# Substitutions in a minibinder against the MANSC domain of Kunitz-type protease inhibitor 1

The target was the MANSC domain of human Kunitz-type protease inhibitor 1.

Target sequence: GVPGFVLDTNASVSNGATFLESPTVRRGWDCVRACCTTQNCNLALVELQPDRGEDAIAACFLINCLYEQNFVCKFAPREGFINY

Starting binder sequence: MRIRIEIGDTVADVELKPLFEPGEYAGGVRSGNLLISAIVDKDGDDVTIEALTVRDVETDTIGRYEVEPDEDDPYVFRLRKLN

Backbone model:
């Protein structure tokens, strides 16, 4: 994963990114696995929840960042997030 | 949180989960051939769509829509396709 960056969700969706699913999972690995088994998923956006241990997460969003063969997702620097 | 998107005769309920900023929510749903993705800001009783994408999965194209909030239910939005 790539820590220290968060998806600019407003900009990304405006450019054509789509939200596929937001599964309820406990670990970042589970979020990545869900993306790997979801058609058209190419970004697993994970919000970390360090209070509950290593790899514990508060949120998992599965995202398709491709539109017209371009990667349209935009990111901003921010602690506490990992993108896979 | 849940919002309702109405496009012609199609009605789609979108389940939204908290994003990272206070009052911001995100989610998506597939209704037939349409994949609807929304970013919503909630400030008290005020619900506004900050970003919305409607993707036709057959043509893999994004349509342009005008968003019209419902007069009575702040969680309902009607979309009218633009040329």

All structures and binding changes described here were computed predictions, and none was measured.

(1) K17S replaced a strand 2 lysine that hydrogen-bonded to the target's Ser22 backbone and Thr24 and lay against Ser22 and Phe61. Predicted affinity following K17S was essentially unchanged, and the starting design remained the parent. The serine touched only target Phe61, which suggested that the lysine's hydrogen bonds added little.

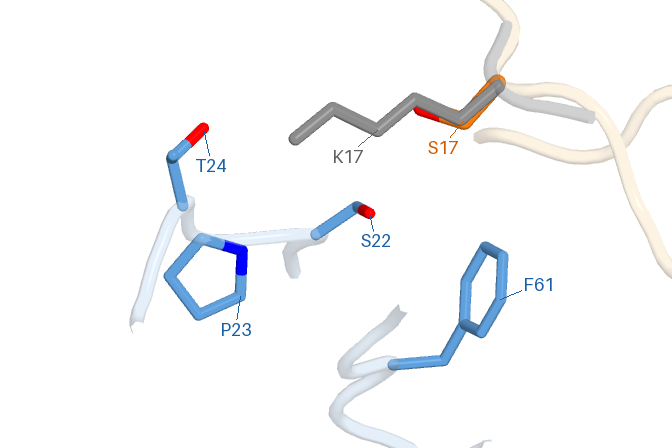
K17S near target Ser22, Thr24 and Phe61, with the old side chain in gray, the new one in orange and target residues in blue. Each close-up shows one of several predicted models, with close polar atoms joined by dashes; the text goes by what most predictions agree on, which may be fewer bonds.

(2) I62V shortened a strand 6 isoleucine that contacted target Gly16 and Tyr67 and bonded to Tyr67 through its own backbone. Given I62V, binding was expected to be about the same, and the parent was kept. Valine lost target Gly16 but preserved both interactions with Tyr67, so the extra carbon appeared dispensable.

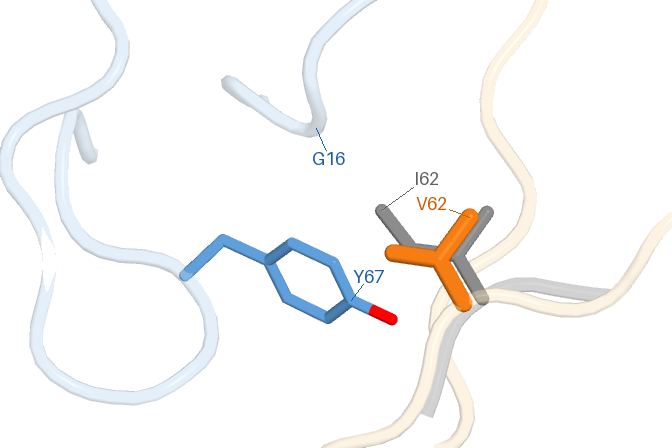
I62V beside target Gly16 and Tyr67.

(3) T53N altered a strand 5 threonine that hydrogen-bonded to the backbone of target Val13. The T53N form was predicted to grip the target slightly more tightly and became the parent. Asparagine bonded to the backbones of both target Val13 and Ala17. Its amide extends farther than threonine's hydroxyl, which probably allowed the second bond.

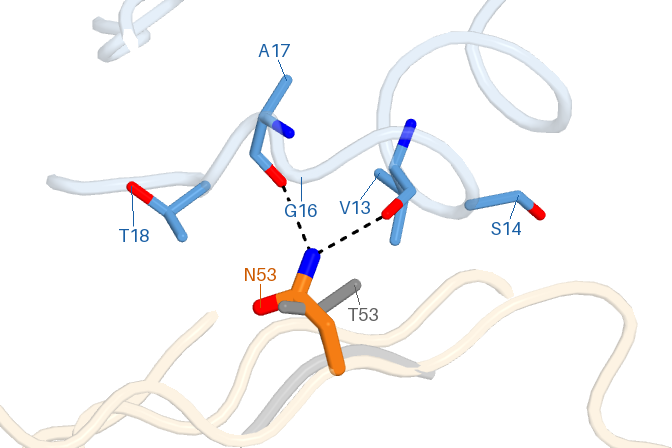
T53N with target residues from Val13 to Thr18, including Ala17.

(4) S37F put an aromatic ring in place of a strand 4 serine that touched target Thr18 and hydrogen-bonded to the Phe19 backbone. Computed binding went down, and the substitution was dropped. The variant could not be placed reliably on the target. Phenylalanine lacks the bonding hydroxyl and may have been too bulky so near the target backbone.

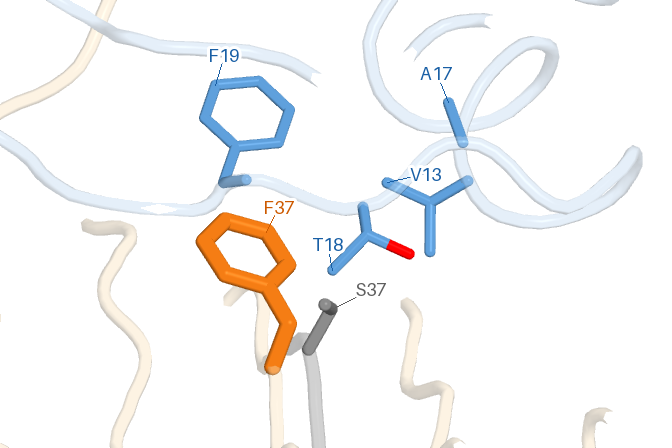
S37F with target Val13, Ala17, Thr18 and Phe19.

(5) A51Y enlarged a strand 5 alanine that rested against target Asn10 and Val13. Modelled affinity following A51Y turned out about the same, leaving the parent in place. Tyrosine kept target Asn10 and exchanged Val13 for Ser14, apparently an even trade at a position with room for a ring.

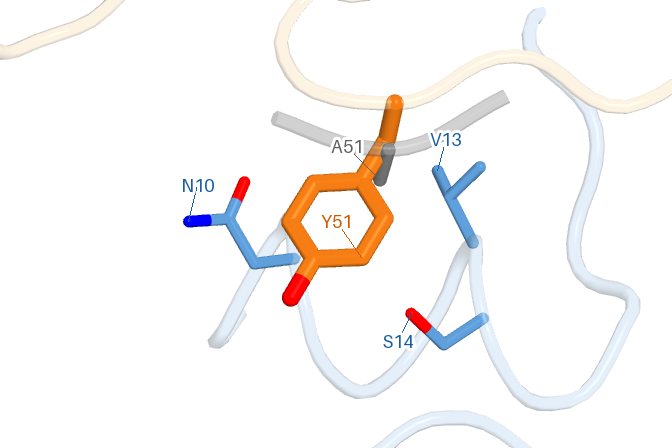
A51Y with target Asn10, Val13 and Ser14.

(6) F20K placed a charge at a loop position where phenylalanine contacted target Val6, Leu45, Glu47, Phe61 and Phe81. Given F20K, expected binding was largely unaltered, and the parent stood. The ring's contacts disappeared, while the lysine's backbone hydrogen-bonded to target Glu47. Either this mostly hydrophobic patch contributed little, or the new bond and contacts gained elsewhere offset its loss.

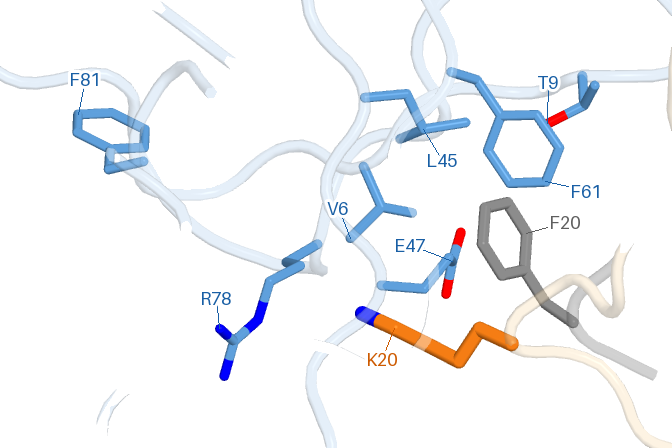
F20K among target Val6, Leu45, Glu47, Phe61 and Phe81.

(7) I39V/T61R changed a strand 4 isoleucine that contacted target Thr9, Asn10, Val13 and Phe19, and a strand 6 threonine that only grazed target Tyr67. This form was predicted to hold the target far less tightly and was discarded. No dependable binding geometry emerged. Valine may have underfilled a hydrophobic contact, or the long, charged arginine may have been disruptive, but neither was tested alone.

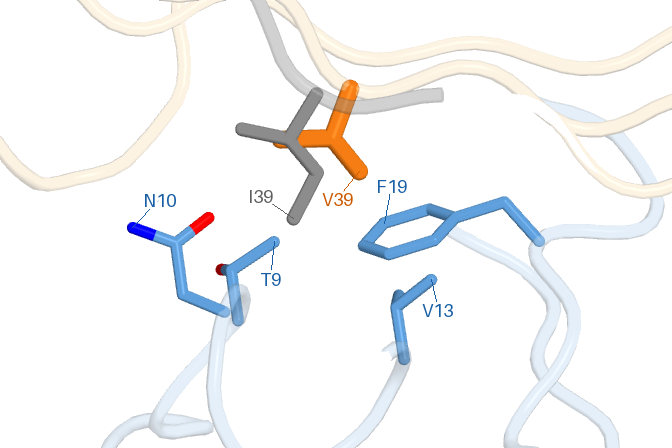
I39V with target Thr9, Asn10, Val13 and Phe19.

(8) S37W replaced the strand 4 serine that lay against target Thr18 and bonded to the Phe19 backbone. Predicted binding went down, and the parent was retained. The arrangement of the complex was again uncertain. Together with S37F, this suggested that the position suited a small hydrogen-bonding side chain better than a large ring.

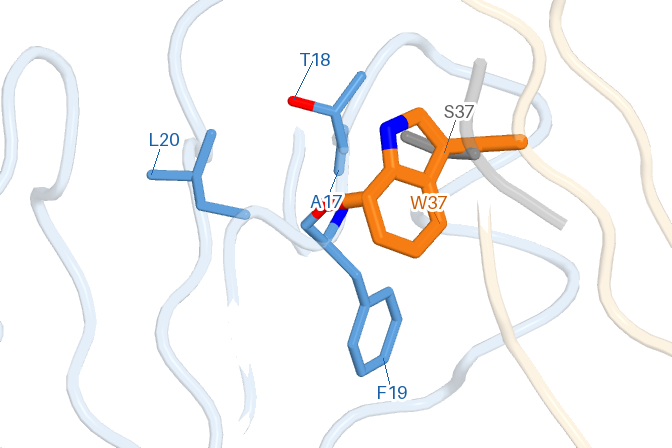
S37W with target Ala17, Thr18, Phe19 and Leu20.

(9) L19V shortened a loop leucine that touched target Thr9 and Phe61. Computed affinity following L19V turned out higher, and this variant became the parent. Valine retained only target Phe61, which binder Lys17 now touched again, and binder Glu21 lost its salt bridge to target Arg78. These contacts did not readily explain the gain.

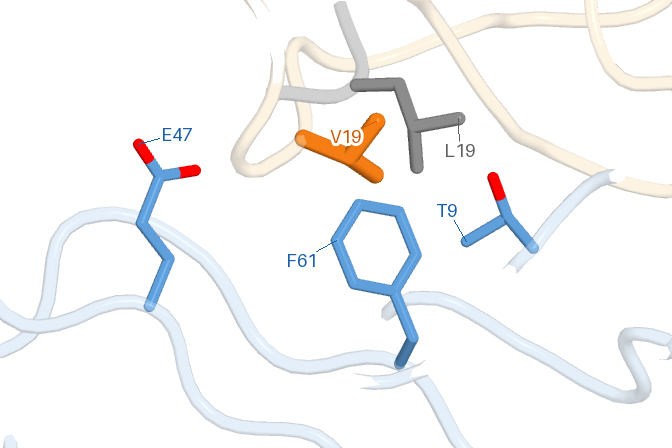
L19V with target Thr9, Glu47 and Phe61.

(10) I62F replaced the strand 6 isoleucine that touched target Gly16 and Tyr67 and made a backbone hydrogen bond to the latter. Given I62F, binding was expected to diminish, so isoleucine stayed. The ring additionally reached target Thr18, but the bond to Tyr67 was lost, as was the one from binder Arg55 to the target's Gly16 backbone. The added bulk may have displaced this part of the binder.

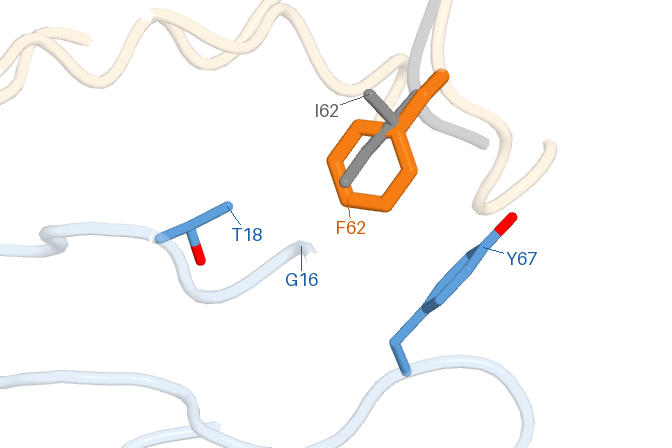
I62F with target Gly16, Thr18 and Tyr67.

(11) E24K/V40A reversed the charge of a strand 3 glutamate that hydrogen-bonded to target Thr9 and trimmed a strand 4 valine with no persistent target contact. This form was modelled as gripping slightly more tightly, and both substitutions were carried forward. The lysine still bonded to target Thr9, and the alanine made no lasting contact. Binder Glu50 gained a hydrogen bond to target Asn10, while binder Phe20 reached target Leu7 and bonded through its backbone to target Glu47. The benefit may have been indirect and could not be assigned to either substitution.

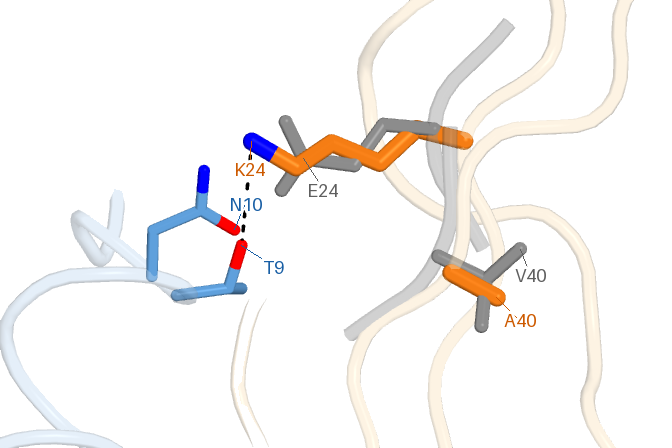
E24K/V40A with target Thr9 and Asn10.

(12) N53T restored threonine in strand 5, where asparagine touched target Val13 and bonded to the Val13 and Ala17 backbones. Predicted binding went down, and asparagine was kept. Threonine bonded only to target Val13, and the binder's backbone bonds to target Glu47 and Tyr67 also disappeared. As in variant 3, the amide's ability to span two backbone sites was the likely difference.

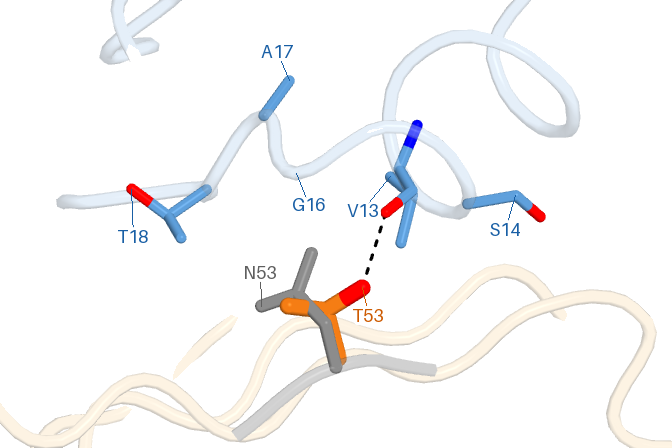
N53T with target Val13, Ser14, Gly16, Ala17 and Thr18.

(13) V19L/F20N changed adjacent loop residues. The valine touched target Phe61, while the phenylalanine contacted target Val6, Leu7, Thr9, Leu45 and Phe81 and bonded through its backbone to Glu47. Predicted affinity following V19L/F20N was higher, and the variant became the parent. Leucine regained target Thr9. Asparagine gave up the ring's contacts but kept the backbone bond to target Glu47, adding a side-chain hydrogen bond and packing there. Neither substitution could be credited alone, and since valine had been favored in variant 9, the two positions may have been interdependent.

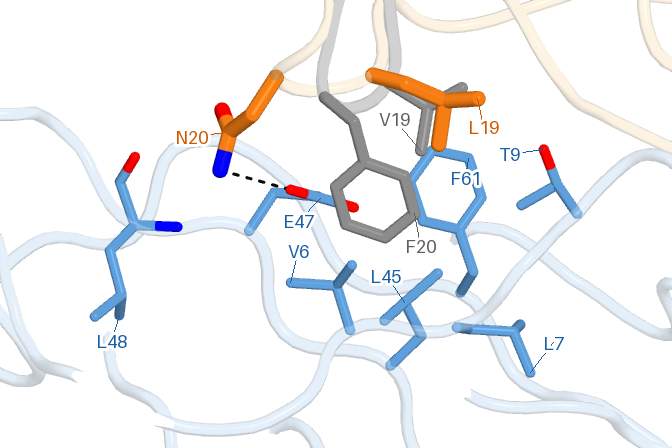
V19L/F20N with target Val6, Leu7, Thr9, Leu45, Glu47 and Phe61.

(14) G28A added a methyl group to a strand 3 glycine that only brushed target Phe19. Given G28A, expected binding was diminished, and glycine was retained. Alanine lay against target Phe19, but the backbone bond from binder Ile62 to target Tyr67 was lost. Even one methyl group may have shifted how the sheet sat on the target.

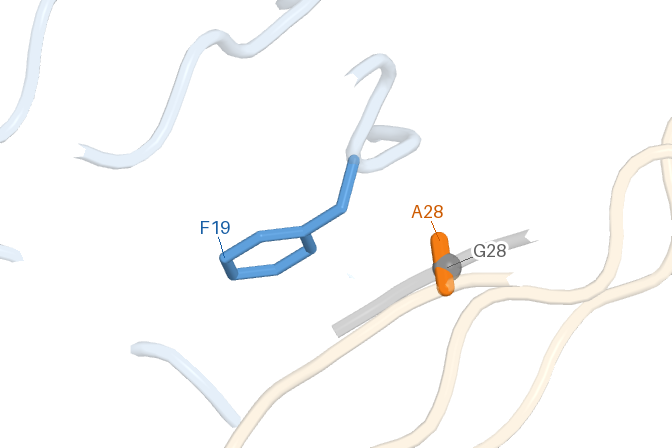
G28A beside target Phe19.

(15) N20L replaced the loop asparagine that lay against target Glu47 and bonded to it through both backbone and side chain. The N20L form was predicted to grip about as tightly, and the parent was kept. Leucine preserved the backbone bond and touched target Phe81, suggesting that the amide's hydrogen bond was replaceable.

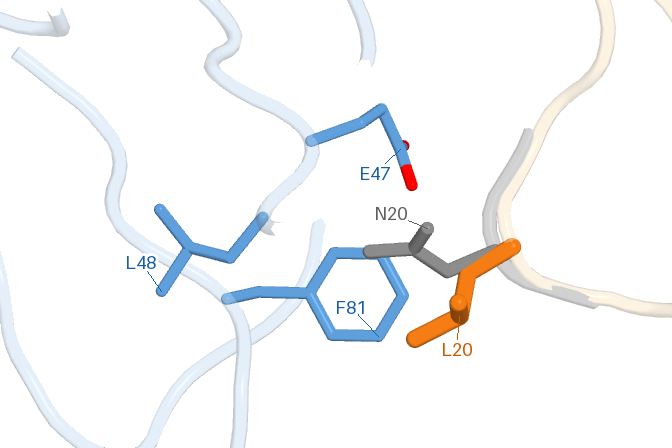
N20L with target Glu47, Leu48 and Phe81.

The best design overall was variant 13, which differed from the start by F20N/E24K/V40A/T53N. Its predicted binding was far better than that of the starting design, although confidence in the modelled interface was moderate.

Final binder sequence: MRIRIEIGDTVADVELKPLNEPGKYAGGVRSGNLLISAIADKDGDDVTIEALNVRDVETDTIGRYEVEPDEDDPYVFRLRKLN

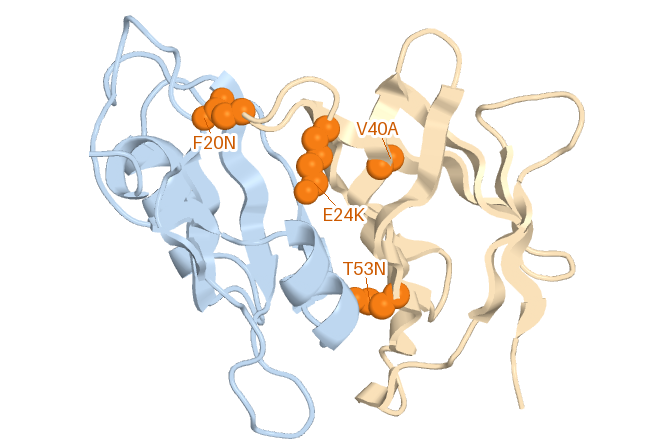
The final complex, with the target in pale blue, the binder in pale orange and side chains that differ from the start as orange spheres.

The predictions favored a binder sheet that hydrogen-bonded to the target's backbone: a small Ser37 to target Phe19, an Asn53 amide to target Val13 and Ala17, and Arg55, which was never varied, to target Gly16 and Leu66. Compact hydrophobic side chains accompanied these bonds, with binder Ile39 against target Val13 and Phe19, and isoleucine or valine at position 62 against target Tyr67.

In the binder loop, leucine or valine at position 19 covered target Phe61, with the preference apparently depending on context. Position 20 accepted varied side chains, each able to form the backbone bond to target Glu47, and positions 17 and 51 tolerated the substitutions tried. The predictions disfavored aromatic rings at binder positions 37 and 62, threonine at 53, alanine in place of Gly28 and, most strongly, the I39V/T61R pair.